# Interface edits in a minibinder against the flagellar brake protein YcgR

Target, YcgR from Methylocaldum: MPADSNETQGAYLLKGRGEILEKLKLMQAKKCLLSAQTDGAGSGFVTTVVQVMPEKGLVVLDPSENADTNRQMLAAPRVVFRGQVDGIQSSFVLTGLIEANLNEQTVLAAAIPDALYWRQRRKFYRATIPVAMPAKCVVSLDGQPAEFGIADISVSGLALIDKICRLGDAYPVGHILEECRLILPGHGETMLGLELRNKAAVTWGNSPIGQRVGCLFRGAGRNFEARLQKFIYDVELLKKRQDGVMR

Starting minibinder, 65 residues: SRLERVKEAFDIYGEENFDKLLAFFRENFKTQQDFFDFIYEYLDDFDFEQKRLLRKLFYEIFLGR

The site is a surface of target strands and adjoining loops, which the binder meets with its third and fourth helices. Binder F36 and F58 lie against target G44, F45 and V46, while binder Y40, E41, L43 and D44 gather around target Q84. Salt bridges join binder E41 to target R121 and binder R55 to target D62. All structures and binding outcomes described here come from computation, not experiment.

Each mutant is built from, and compared with, the best design so far, called the working design.

## 1. E41->N

E41->N ranks about level with the starting design, which is kept. The neutral asparagine gives up the salt bridge to target R121, but keeps the backbone hydrogen bonds to target Q84 and R121 and adds a hydrogen bond to target Q89. The new bond may offset the lost charge pair.

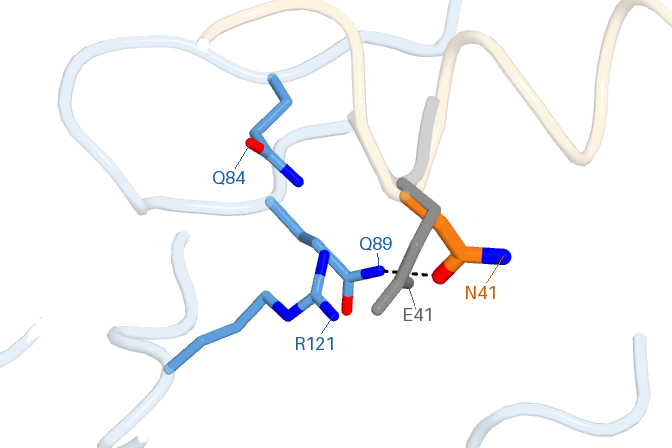
E41->N near target Q84, Q89 and R121, with the old side chain in gray overlaid on the new pose, the new side chain in orange and target residues in blue. In every panel, a dashed line is a polar contact in that particular model; a bond that most other predictions lack is treated as absent in the text.

## 2. Q33->S + Y40->V + E41->D

Q33->S + Y40->V + E41->D is computed to be highly unfavorable and is dropped. In the working design, binder Q33 hydrogen-bonds to target Q37, the Y40 ring rests on target R82, G83 and Q89, and E41 pairs with target R121. The mutant cannot be placed reliably on the target. All the replacements are shorter and may fall short of these partners, although their effects cannot be separated.

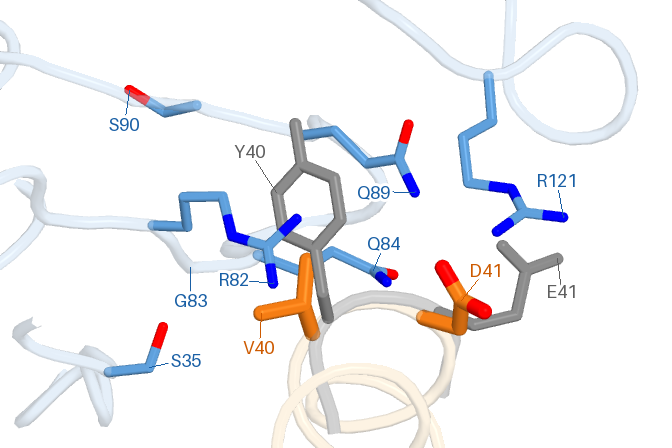
Y40->V + E41->D overlaid on the earlier pose, beside target R82, Q84, Q89 and R121.

## 3. Q33->E + Y40->N + F58->H

With Q33->E + Y40->N + F58->H, the design ranks lower, so the edits are not kept. Its bound arrangement is uncertain. Glutamate puts a charge where a neutral amide meets target Q37, asparagine removes the ring lying on target R82 and Q89, and histidine offers a smaller, more polar ring to target F45 and V46. Poorer aromatic packing is one plausible cause.

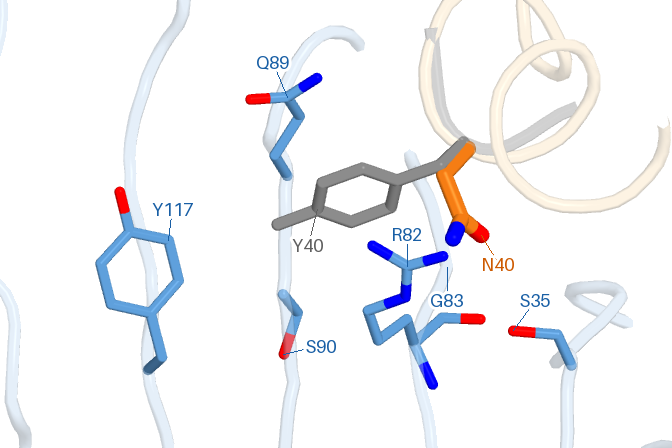
Y40->N overlaid on the earlier pose, among target R82, G83, Q89 and Y117.

## 4. Q33->E + E41->T

The Q33->E + E41->T mutant is much less likely to bind, by the model, and is set aside. No dependable complex emerges. Threonine cannot reproduce the salt bridge to target R121, and its branched side chain suits a helix poorly. Glutamate at binder position 33, unlike glutamine, normally cannot donate a side-chain hydrogen bond to target Q37. Either edit could be responsible.

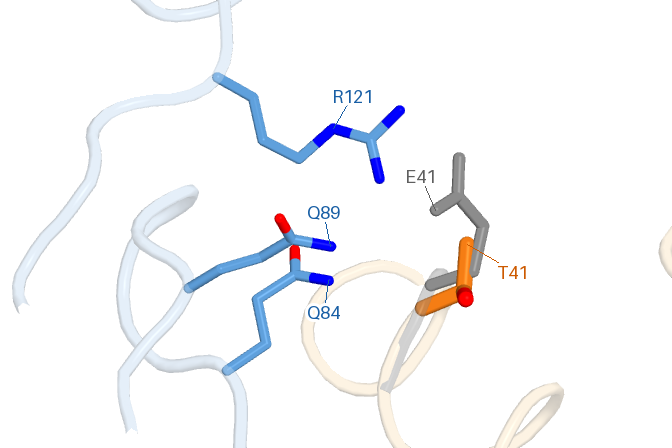
E41->T overlaid on the earlier pose, with target Q84, Q89 and R121.

## 5. F36->N + D44->L + F58->V

F36->N + D44->L + F58->V is predicted to destabilize the complex severely, and the starting design stays. The new contacts are unresolved, but the old ones suggest reasons. Both phenylalanines cover target G44, F45 and V46, a patch that smaller residues would probably leave partly exposed. Binder D44 accepts hydrogen bonds from the backbone of target D86 and G87, which a leucine side chain cannot do.

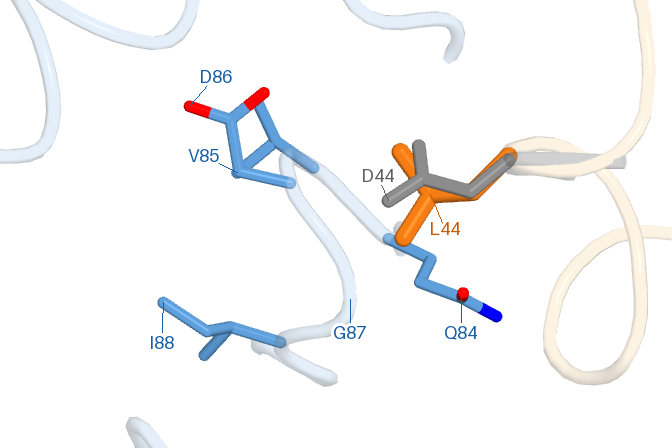
D44->L overlaid on the earlier pose, next to target Q84, V85, D86 and G87.

## 6. Y40->W + G64->K

Y40->W + G64->K ranks higher and becomes the working design. Tryptophan retains the packing against target R82 and Q89 and the backbone hydrogen bonds to target Q84 and Q89. Its larger ring system leaves target G83 and reaches S90, S91 and Y117. Binder D44 also gains a backbone hydrogen bond to target Q84, and its charge no longer sits close to that of target D86.

Binder position 64 lies in a loop and makes no lasting contact as either glycine or lysine. Broader aromatic coverage is therefore the more evident explanation, though neither edit is tested alone.

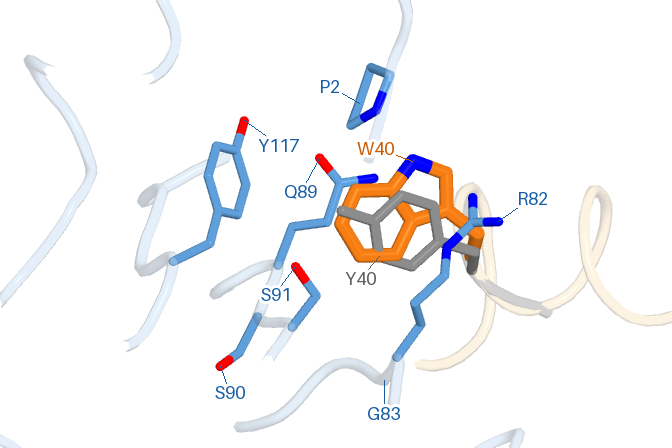
Y40->W with the old binder overlaid on the new pose, among target R82, Q89, S90, S91 and Y117.

## 7. E41->N

In the new working design, E41->N is expected to give a much weaker binder, and glutamate is retained. The edit again removes the charge that pairs with target R121, but this time no trustworthy placement is found. Since the same edit is neutral in mutant 1, its effect depends on the surrounding sequence. Perhaps the bulkier binder W40, which lies against target Q89, hinders the compensating hydrogen bond to that residue.

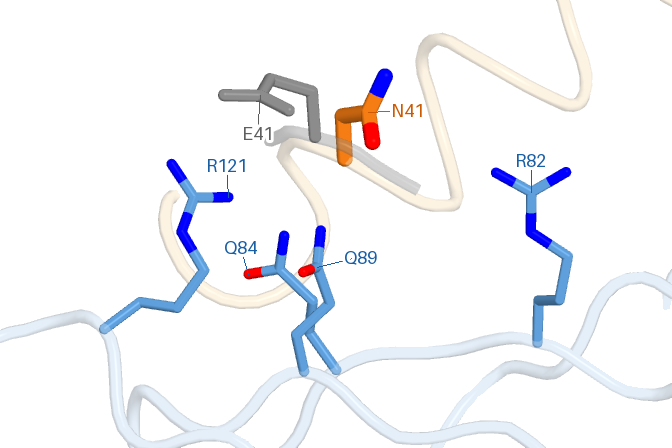
E41->N overlaid on the earlier pose, near target R82, Q84, Q89 and R121.

## 8. Q32->L + F58->I

Q32->L + F58->I ranks far lower and is discarded. Both original binder residues meet the same target stretch: Q32 hydrogen-bonds to the backbone of G44, and F58 covers G44, F45 and V46. The model does not settle on a binding mode for the mutant. Leucine lacks the amide for that bond and isoleucine lacks a flat aromatic face, so either may loosen this side of the interface.

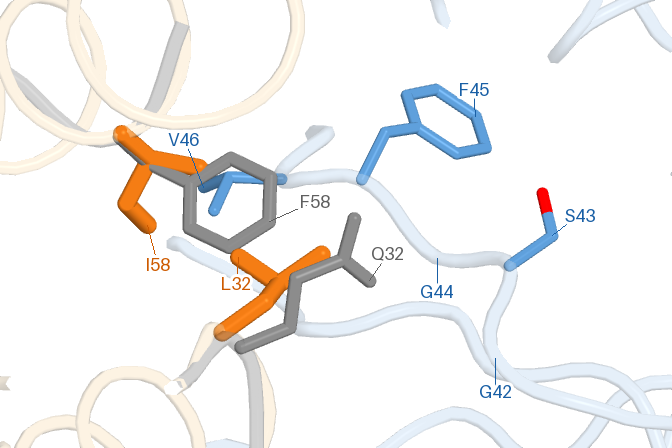
Q32->L + F58->I overlaid on the earlier pose, along target G42 to V46.

## 9. D44->Y + D47->T

The pair D44->Y + D47->T is computed to be strongly unfavorable and is not carried forward. Binder D44 nestles against target Q84 through G87 and hydrogen-bonds to the backbone of D86 and G87. Tyrosine keeps only a contact with target G87, and binder W40 also loses target S91. Binder loop position 47 has no persistent contact before or after. The likeliest reading is that a bulky ring cannot replace a compact carboxylate at this target loop, though D47->T may contribute.

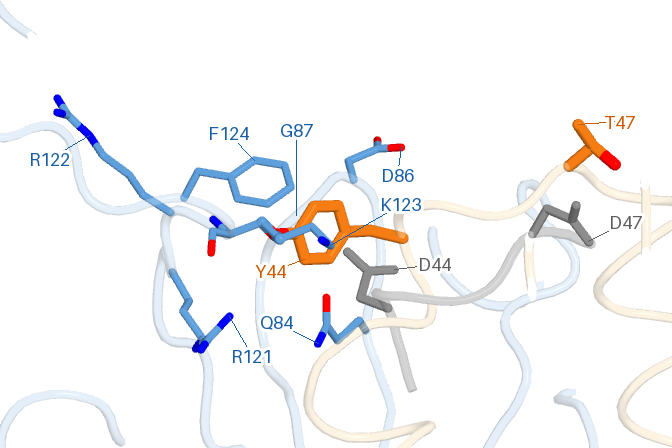
D44->Y + D47->T with target Q84, D86, G87 and R121 to F124.

## 10. L54->K

By the model, L54->K makes binding far less likely, so leucine stays. This residue in binder helix 4 only grazes target L33, and the mutant has no reliable bound structure, so direct contacts do not explain the size of the loss. Lysine may bring a charge into a nonpolar region or disturb the packing of the binder's own helices.

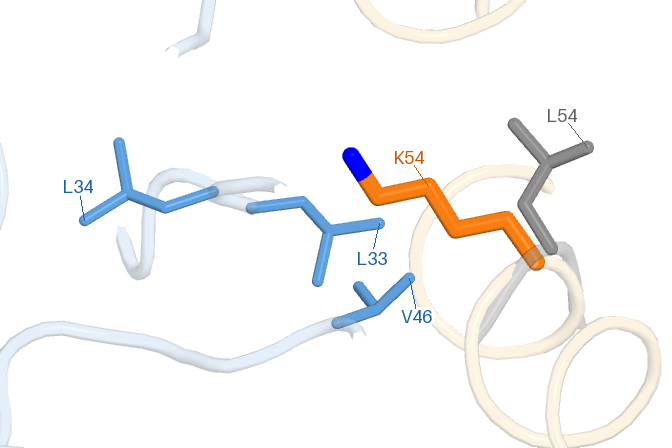
L54->K overlaid on the earlier pose, near target L33, L34 and V46.

## 11. F36->L

F36->L alone is predicted to destabilize the complex greatly and is rejected. Leucine still touches target S35 and Q37 but no longer reaches G44 and F45. Elsewhere, binder W40 picks up target G83, and binder D44 loses its backbone hydrogen bond to target Q84. Hydrophobicity alone seems insufficient at binder position 36, where the length and flat face of phenylalanine appear to bridge neighboring target segments.

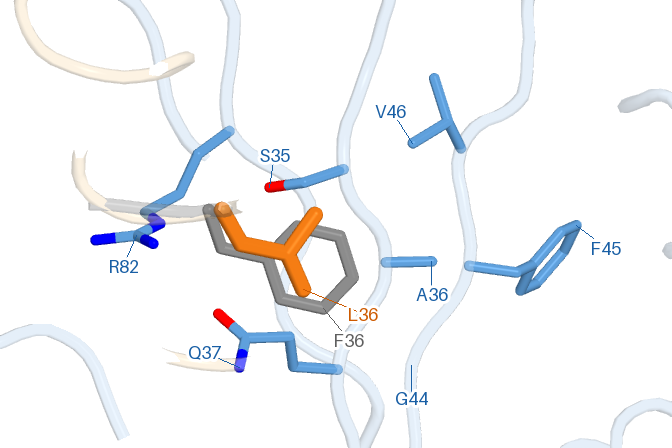
F36->L against target S35, Q37, G44, F45 and V46.

## 12. K7->M + F36->W + L43->F

A much weaker binder is expected from K7->M + F36->W + L43->F, and the working design is unchanged. The mutant's position on the target is undetermined. Binder K7, in helix 1, has no regular target partner, whereas F36 sits on target S35, Q37, G44 and F45, and L43 on target L33, G83 and Q84. Larger rings could overcrowd either spot, but no single edit can be blamed.

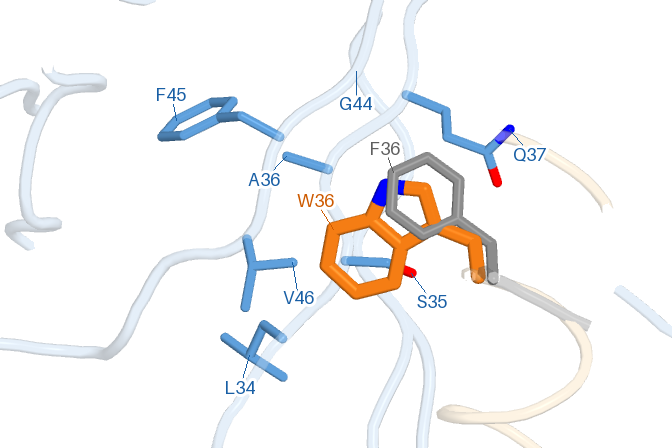
F36->W overlaid on the earlier pose, with target S35, Q37, G44 and F45.

## 13. I39->L + F48->D + L63->N

I39->L + F48->D + L63->N ranks far higher, and all three edits enter the working design. At the end of binder helix 4, N63 keeps the backbone hydrogen bond to target N66 and trades leucine's packing on that residue for a hydrogen bond to the backbone of target G44. A small amide is well suited to such a loop backbone.

Binder position 39 remains marginal, brushing target V46 and Q84 instead of S35 and Q84. Binder F48, which touches target K31 in the starting design, has no stable contact by this stage, and neither does D48. The new hydrogen bond is the clearest change, but leucine's greater helix propensity or an acidic residue near the start of helix 4 may also help.

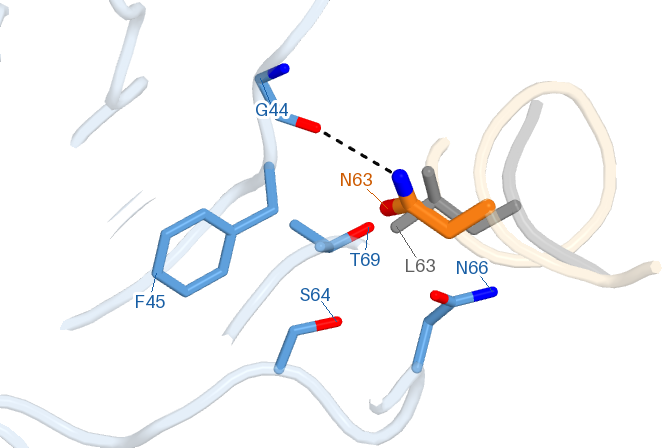
L63->N beside target G44, F45, N66 and T69.

## 14. L43->Q

The single edit L43->Q is computed to be favorable and is carried forward. Glutamine preserves leucine's packing against target L33 and Q84, while its amide hydrogen-bonds to the backbone of L33 and its own backbone bonds to Q84. Nearby, binder L39 settles onto target V46, binder D48 meets target K31, and binder K51 bonds to the backbone of target K30, although binder R55 loses its contact with target L33. The benefit probably comes from a flexible side chain that fills a similar space and also satisfies a backbone polar group.

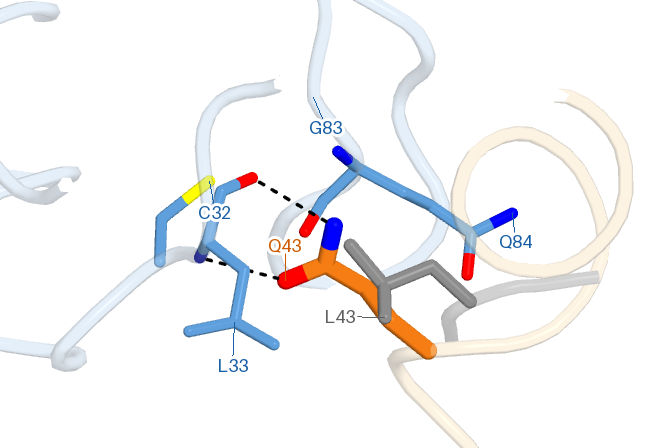
L43->Q with target C32, L33, G83 and Q84.

## 15. W40->Y + E41->D + L57->A

W40->Y + E41->D + L57->A leaves the ranking essentially unchanged and is not adopted. Tyrosine keeps target R82 and Q89 and gains G83, but gives up M1, S90 and Y117. Aspartate exchanges the salt bridge to target R121 for a hydrogen bond to target Q89. Binder position 57 has no sustained contact in either form. Binder L39 and R55 gain packing on target L33, while binder Q32 loses its bond to target G44 and binder D48 leaves target K31.

These changes apparently balance, so tryptophan is not indispensable. As in mutant 1, a shorter residue at binder position 41 is tolerated alongside Y40 and bonds to target Q89.

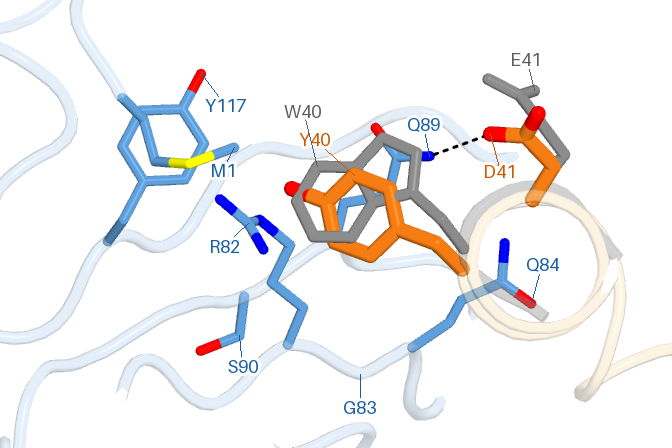
W40->Y + E41->D among target M1, R82, Q84, Q89, S90 and Y117.

## Final design and what the target favors

The best design overall is mutant 14, which carries I39->L + Y40->W + L43->Q + F48->D + L63->N + G64->K. It ranks far higher than the start, and its interface is predicted with confidence.

Final sequence: SRLERVKEAFDIYGEENFDKLLAFFRENFKTQQDFFDFLWEYQDDFDDEQKRLLRKLFYEIFNKR

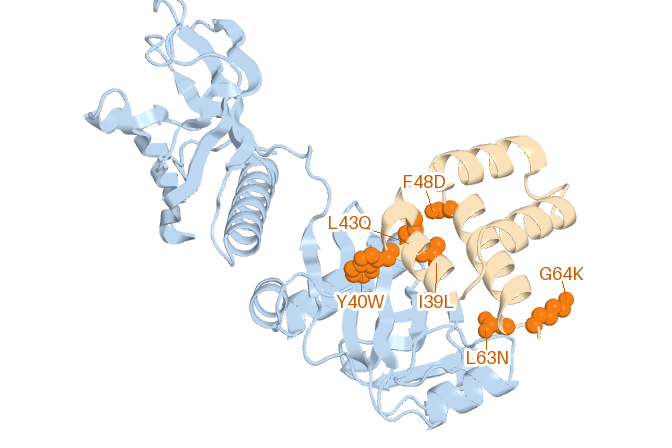
The whole final complex, with the target in pale blue, the binder in pale orange and side chains that differ from the start as orange spheres.

The predictions favor aromatic side chains laid across the target strands. Phenylalanine at binder position 36 has the most direct support, since even leucine fares much worse. Binder F58 shares the patch at target G44 to V46, and every mutant replacing it ranks lower, though always with other edits present. At binder position 40, tryptophan or tyrosine suits the surface around target R82 and Q89. With W40, the predictions favor keeping E41 and its salt bridge to target R121, while Y40 can accommodate asparagine or aspartate beside it.

Around these rings, the predictions favor polar side chains that hydrogen-bond to the target backbone: binder Q43 to target L33, binder D44 to target D86 and G87, and binder N63 to target G44. Of these, only the benefit of Q43 is isolated by a single edit. The bond from binder Q33 to target Q37 and the salt bridge from binder R55 to target D62 persist in the final design, but their individual worth is untested.

The changes to avoid, by the model, are shrinking binder F36, placing lysine at position 54, and swapping E41 for asparagine next to W40. Combined edits also argue, less firmly, against small residues at positions 40 and 58, larger rings at 36 and 43, and bulky replacements for D44.